Designing a minibinder for a YceI-like protein

The target is a lipid/polyisoprenoid-binding YceI-like domain-containing protein from the Bacteroidota/Chlorobiota group: MKKLFLFIALFVVTNSFAQKYFTRTGSISFYSKAPMENIEATNKQASCVVEFSTGDVAFTVLIKGFQFEKALMQEHFNENYLESDKYPKAEFRGKIAEKIDVTKEGTYDVNVSGTMNIHGVSNQVQTKGKITVKQGSAILQAEFNIGLKDYKIDIPSVVKDKISSTVKIVVNADCKPLKK

The starting design is a minibinder of 72 residues: SSDREDFLEFMYEVFPDEFPDGNEEDAKNLFISFALTYLLFNGGDDGFDEETYEFIEELFEEFKELRKEEAQ

Predicted structure:
Amino acid sequence: MKKLFLFIALFVVTNSFAQKYFTRTGSISFYSKAPMENIEATNKQASCVVEFSTGDVAFTVLIKGFQFEKALMQEHFNENYLESDKYPKAEFRGKIAEKIDVTKEGTYDVNVSGTMNIHGVSNQVQTKGKITVKQGSAILQAEFNIGLKDYKIDIPSVVKDKISSTVKIVVNADCKPLKK
Amino acid sequence: SSDREDFLEFMYEVFPDEFPDGNEEDAKNLFISFALTYLLFNGGDDGFDEETYEFIEELFEEFKELRKEEAQ
């Protein structure tokens, strides 16, 4: 009787480790250093689903959700660079290589690989990230560069010296466990 | 349960009773964005697809009807 009770209690505790984690309000920012002006934008409505038992992860963001300090730059970004009416989303589908035990708080260095689609163009990517496990959350963080040419994003020659062809992406997604 | 029922249950878990800012267009965009993420996560088509988009819009309308019924 006592051994069966202990087994049931242990089983209940371990069920949470197989859960999916999610957010609808992940943060994705990009930064382009230029000699005259730094270009920055942030989208705080990035969606993420991750399952740590399999390592499966997906992100989606609507391009029109990126906010710029300058409204004219935001208009050009959507109309001329990303063509957001034609290509409304960016997305990533991939794997976290490491197994993360969501019952153990801490920060874990991870390797993430998969398919990135931006501007309707898919590329295979590999990057490093961090996962911070806290009570009731898992914070996914990554910082990496992308090349605009790899996604067929054209920068007009008149501004090429003002806008970097390499863009830094910063991801921060505070994910919560999905209730059963 | 069917894949449709499982998906609606999942979306119900991730969308609280109130939508941010009370704007239906913003709520629809958040629903579509997360629905696409969920489909992508489960190995669905990773490209923009008119049929998939129409399906998600139908689910959004059904989701709204479920919310109205529970509010009554």
């Amino acid at each position: 009787m006592k051994k069966l009770f202990l087994f049931i209690a242990l089983f209940v505790v371990t069920n949470s480790f197989a859960q999916k984690y999610f957010t609808r309000t992940g943060s994705i920012s990009f930064y382009s250093k230029a000699p005259m002006e730094n270009i920055e934008a942030t989208n705080k409505q990035a969606s993420c689903v991750v399952e740590f038992s399999t390592g499966d992860v997906a992100f989606t963001v609507l391009i029109k959700g990126f906010q710029f300090e300058k409204a004219l730059m935001q208009e050009h970004f959507n109309e001329n660079y990303l063509e957001s009416d034609k290509y409304p989303k960016a997305e990533f589908r991939g794997k976290i290589a490491e197994k993360i035990d969501v019952t153990k708080e801490g920060t874990y260095d991870v390797n993430v690989s998969g398919t990135m689609n931006i501007h309707g163009v898919s590329n295979q990517v590999q990057t490093k990230g961090k996962i911070t496990v806290k009570q009731g959350s898992a914070i996914l963080q990554a910082e990496f560069n992308i090349g605009l040419k790899d996604y067929k994003i054209d920068i007009p020659s008149v501004v090429k010296d003002k806008i970097s062809s390499t863009v830094k992406i910063v991801v921060n997604a505070d994910c919560k466990p999905l209730k059963k | 349960s069917s894949d449709r029922e499982d998906f609606l249950e999942f979306m119900y878990e991730v969308f609280p009773d109130e939508f941010p800012d009370g704007n239906e267009e913003d709520a629809k965009n958040l629903f579509i964005s997360f629905a696409l993420t969920y489909l992508l996560f489960n190995g669905g088509d990773d490209g923009f697809d008119e049929e998939t988009y129409e399906f998600i819009e139908e689910l959004f309308e059904e989701f709204k009807e479920l919310r109205k019924e529970e509010a009554q």

The site lies mainly on the target's beta strands. The binder's second helix rests against them, with Phe34 on target Phe22 and Val49, Thr37 beside target Ser47 and Thr60, and Leu40 and Phe41 around target Ala58. The first helix reaches target Phe22, Arg24 and Leu178.

All structures here are computed, and every verdict on binding comes from a prediction about the interface, not from a measurement. Each variant is built on the running best, initially the starting design, and its replacements are kept only if predicted binding improves.

The E70D variant is compared with the running best, and its predicted binding is judged equivalent. Binder Glu70 sits in the third helix and has no steady contact with the target. Aspartate keeps the charge on a shorter side chain and makes no steady contact either, so the starting design stays.

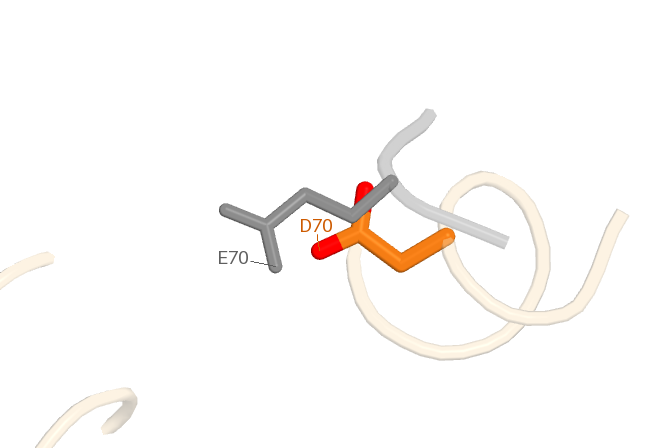
E70D, with the old side chain in gray and the new one in orange; target residues are blue in close-ups, but none is near enough to draw here. Throughout, dashed lines are the polar contacts of just the one model drawn; the text follows the consensus of the predictions, so the two can differ.

The predicted affinity of the S33N variant comes out ahead of the running best. In the second helix, binder Ser33 hydrogen bonds to target Ser47 and touches target Leu62. Asn33 keeps both contacts, rests against target Thr60, and adds hydrogen bonds to the target backbone at Gln45 and Thr60. Its amide reaches farther than a serine hydroxyl and offers separate donor and acceptor groups, which probably suits these backbone atoms. Elsewhere, binder Glu9 gains a salt bridge with target Lys180. S33N is carried forward.

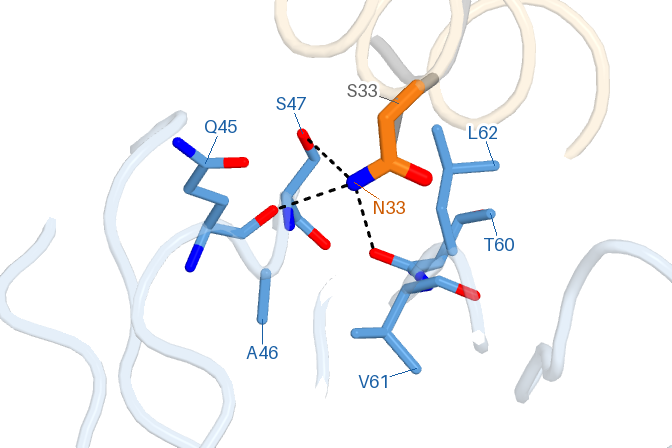
S33N, with target Gln45, Ala46, Ser47, Thr60, Val61 and Leu62.

After D46E, the binder is expected to bind as before. Asp46, in a binder loop, makes a backbone hydrogen bond to target Lys89, whereas the longer Glu46 only grazes target Glu91. That hydrogen bond seems to contribute little. Asp46 stays.

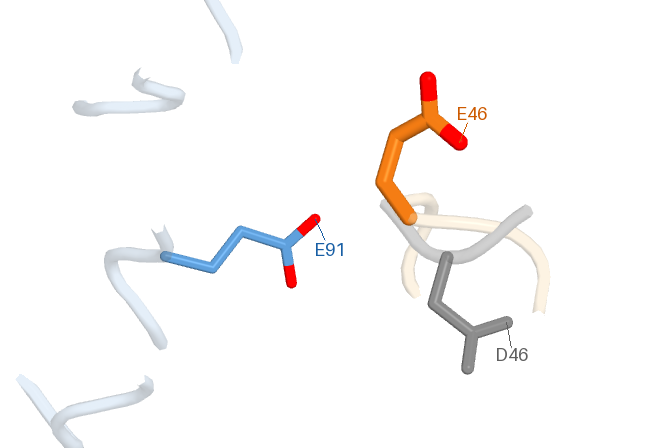
D46E, with target Glu91.

The variant combining L40R and F41G is set against the running best, and its predicted binding is judged far worse. Binder Leu40 lies against target Ala58, Glu91 and Arg93, while binder Phe41 covers target Val49, Val50, Val57 and Ala58 and reaches Lys20, Glu51 and Asp56. The variant cannot be placed reliably on the target, so there are no new contacts to read. Glycine removes the ring and tends to weaken a helix, and arginine puts a long, charged group where leucine fitted. Either could be responsible, and neither is kept.

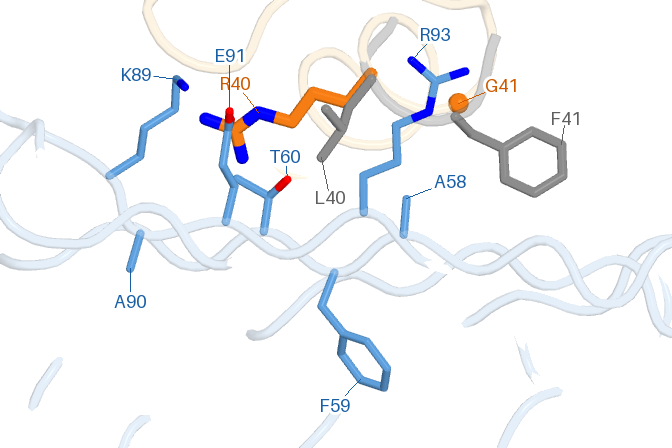
L40R and F41G, laid onto the earlier design's pose, with target residues including Ala58, Thr60, Glu91 and Arg93.

With F34I and L36K together, computed affinity comes out even with the running best. Both sit in the second helix. Binder Ile34 retains the contacts that Phe34 makes with target Phe22 and Arg24, but loses Ser47 and Val49. Binder Leu36 touches target Lys89, and Lys36 adds contact with target Thr60 and a salt bridge to Glu91. Contacts around target Phe22, Arg24 and Gln45 also rearrange. A gain at one position may offset a loss at the other, or both may matter little. The pair is not carried forward.

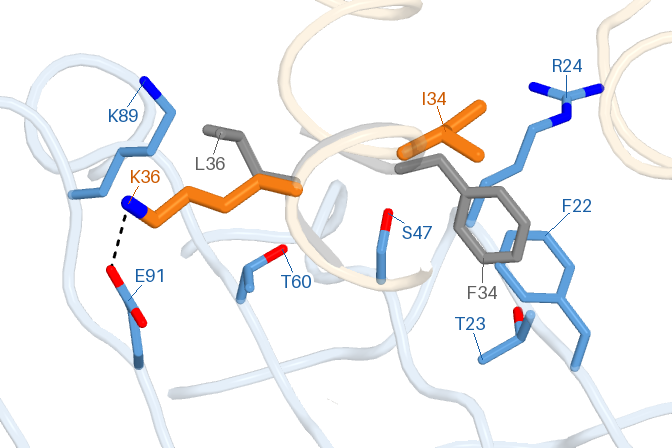
F34I and L36K, with target residues including Phe22, Arg24, Ser47, Thr60, Lys89 and Glu91.

After F41Y, the binder is predicted to bind more loosely. Tyrosine adds only a hydroxyl, yet the pose shifts. Binder Tyr41 still meets target Lys20, Val49, Glu51 and Asp56, and makes a backbone hydrogen bond to Arg93, but it loses Val50, Val57 and Ala58. Binder Thr37 also parts from target Val49. A plausible reading is that the hydroxyl needs room and a polar partner, which keeps the ring from settling on the nonpolar patch. Phe41 stays.

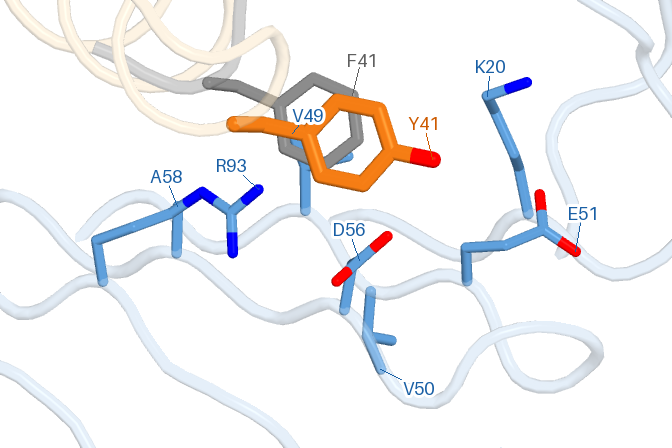
F41Y, with target Lys20, Val49, Val50, Glu51, Asp56, Ala58 and Arg93.

The E9Q variant is weighed against the running best, and its modelled binding is judged equivalent. Glu9, in the binder's first helix, forms a salt bridge with target Lys180, while neutral Gln9 has no lasting contact. Ion pairs at a flexible chain end often add little because water competes for both charges, and that may be the case here. Glu9 is retained.

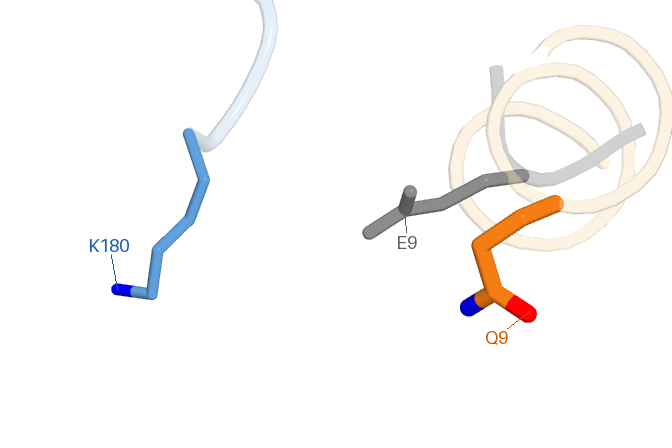
E9Q, with target Lys180.

The predicted affinity of the L40E variant comes out far behind the running best. Where binder Leu40 sat against target Ala58, Glu91 and Arg93, the variant yields no trustworthy arrangement of the complex. Target Arg93 might look like a partner for glutamate, but the carboxylate would also lie near the like charge of Glu91 and would have to shed water to cover Ala58. This position probably needs nonpolar packing despite its charged neighbours, which also fits the variant containing L40R. Leu40 stays.

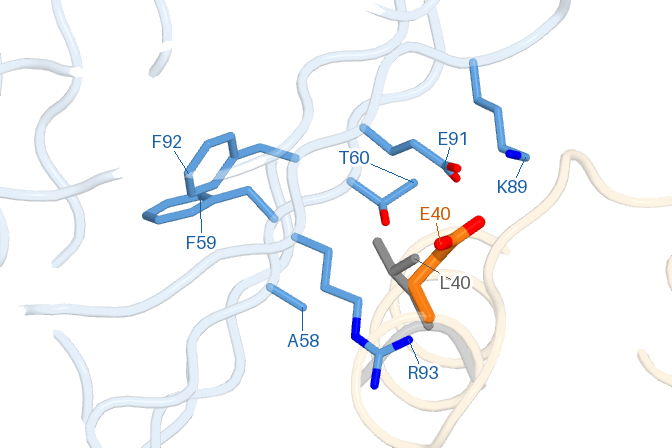
L40E, laid onto the earlier design's pose, with target residues including Ala58, Lys89, Glu91 and Arg93.

After F15M and F41E, the binder is expected to bind far more loosely. In the running best, Phe15 in a binder loop leans on target Arg24, and Phe41 covers the patch around target Val49 and Val57. No dependable pose emerges for the variant. Exchanging the ring at position 41 for a charge is the likelier cause, given the result with tyrosine, but the effect of F15M cannot be separated out. Both are dropped.

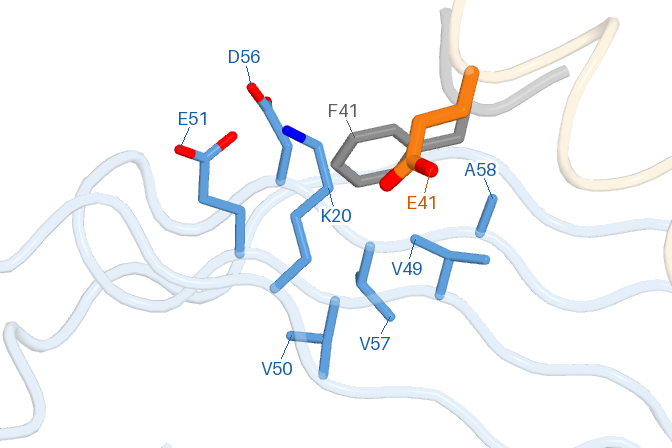
F41E, laid onto the earlier design's pose, with target residues including Lys20, Val49, Glu51, Asp56 and Val57.

The variant carrying L30D and T37A is compared with the running best, and its predicted binding is judged better. In the second helix, binder Leu30 touches target Gln45, whereas Asp30 forms a salt bridge with target Arg24. Binder Thr37 contacts target Ser47, Cys48, Val49, Ala58 and Phe59 and hydrogen bonds to Thr60, whereas Ala37 touches only Ser47 and Thr60. Meanwhile binder Asn33 gains hydrogen bonding to target Thr60, and binder Glu9 loses its salt bridge. The new ion pair may help, or the smaller alanine may let the helix sit more comfortably. Neither is tested alone, and both are carried forward.

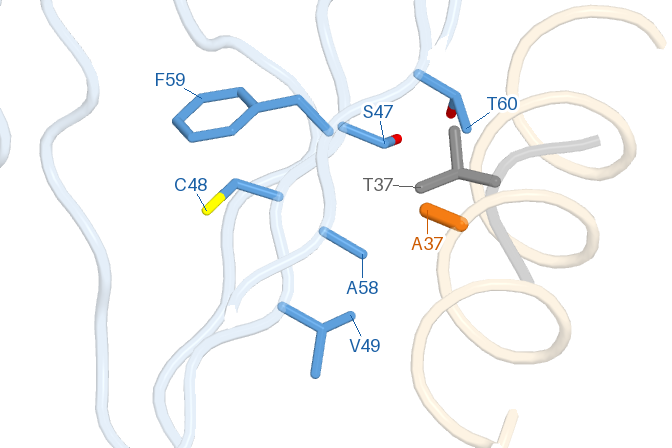
T37A, with target Ser47, Cys48, Val49, Ala58, Phe59 and Thr60.

The computed affinity of the D46K variant comes out level with the running best. Binder Asp46 now only brushes target Lys89, Glu91 and Asn117. Lys46 has no steady contact, and the pose shifts. Since neither lengthening the acid nor reversing its charge alters the verdict, this loop position appears peripheral. Asp46 remains.

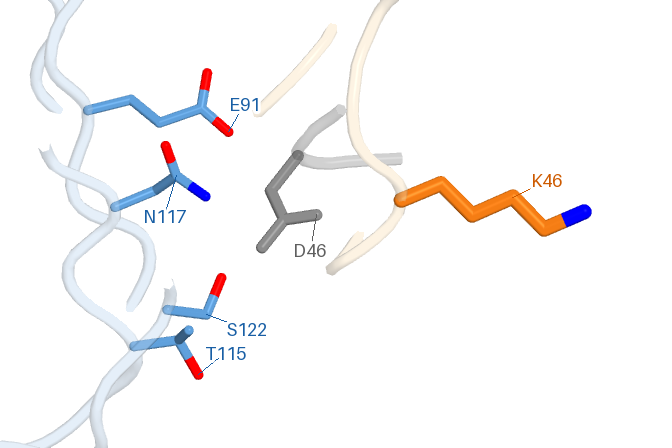
D46K, with target Glu91, Thr115, Asn117 and Ser122.

After N29D, the binder is predicted to hold on about as well as before. Binder Asn29, in the second helix, rests against target Leu62, and so does the similarly shaped Asp29. The contact seems indifferent to the added charge, and the running best is unchanged.

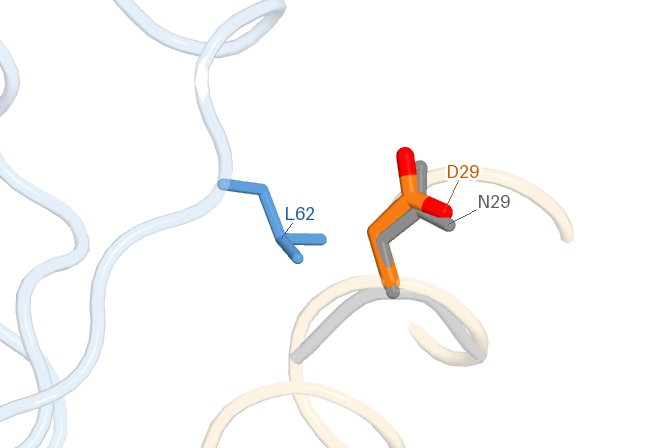
N29D, with target Leu62.

The F10L variant is assessed against the running best, and its computed binding is judged better. Binder Phe10 and Leu10 both lie against target Leu178 from the first helix, and binder Asn33 loses its hydrogen bond to target Ser47. The smaller leucine may fit more easily, but the contacts do not explain the gain. F10L is carried forward.

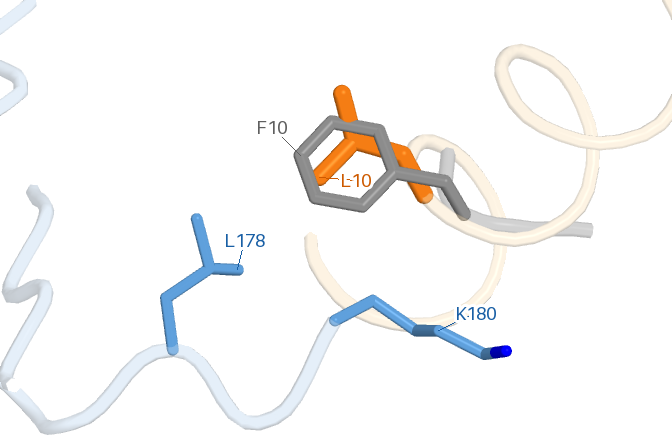
F10L, with target Leu178 and Lys180.

With D6M and L36H together, predicted affinity comes out ahead of the running best. Position 6, in the binder's first helix, has no steady target contact before or after. Binder His36 keeps the contact that Leu36 makes with target Lys89, reaches Thr60 and hydrogen bonds to Glu91. Binder Tyr38 gains a hydrogen bond to the backbone of target Lys180, while binder Asn33 loses its contacts with target Val61. Histidine plausibly suits this polar patch, but D6M may contribute indirectly, and Lys36 also reached target Glu91 in a variant with no net gain. Both replacements are kept.

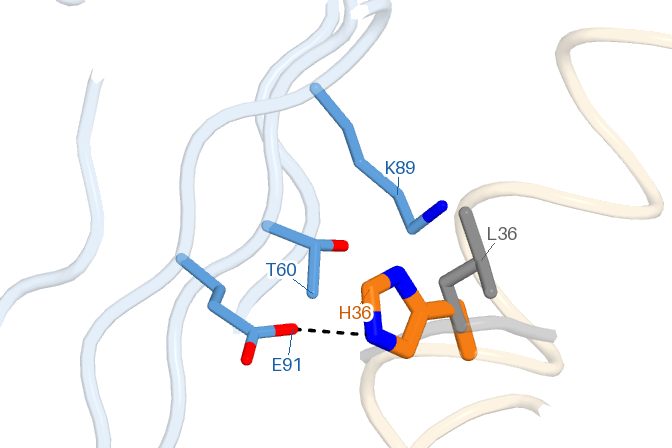
L36H, with target Thr60, Lys89 and Glu91.

After L66K, the binder is expected to bind more loosely. Neither Leu66 nor Lys66, in the binder's third helix, has steady contact with the target. Elsewhere, binder Tyr38 loses its hydrogen bond to target Lys180, and binder Asp30 gains packing against target Arg24. The effect is presumably indirect, with lysine perhaps disturbing how the binder's own helices fit together. Leu66 stays.

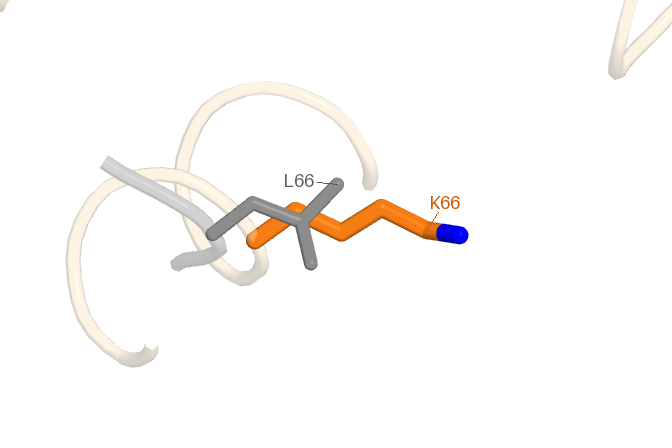
L66K, with no target residue near enough to draw.

The overall best design carries D6M, F10L, L30D, S33N, L36H and T37A. It is predicted to bind far better than the starting design, and its interface is modelled with confidence.

Its sequence is: SSDREMFLELMYEVFPDEFPDGNEEDAKNDFINFAHAYLLFNGGDDGFDEETYEFIEELFEEFKELRKEEAQ

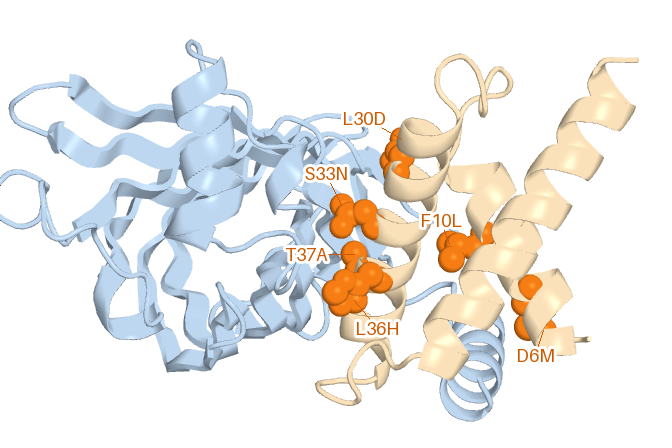
The whole final complex, with the target in pale blue, the binder in pale orange and the side chains that differ from the start as orange spheres.

For this target, the predictions favor a helix laid on the strands and anchored by nonpolar side chains: binder Leu40 over target Ala58, and binder Phe41 over target Val49 and Val57. Along the same helix they favor asparagine at position 33, whose amide can reach the target backbone at Gln45 and Thr60. They also favor an acid at 30 facing target Arg24 together with a small residue at 37, and histidine at 36 facing target Glu91 together with methionine at 6, although these are supported only as pairs. In the first helix, leucine is preferred to phenylalanine at position 10, beside target Leu178.

The replacements tried at binder positions 9, 29, 46 and 70 make little predicted difference, so a modelled salt bridge or hydrogen bond is no guarantee of a gain. The predictions argue against a charge at position 40, against giving up phenylalanine at 41, even for tyrosine, and against lysine at 66, although that position makes no steady contact with the target.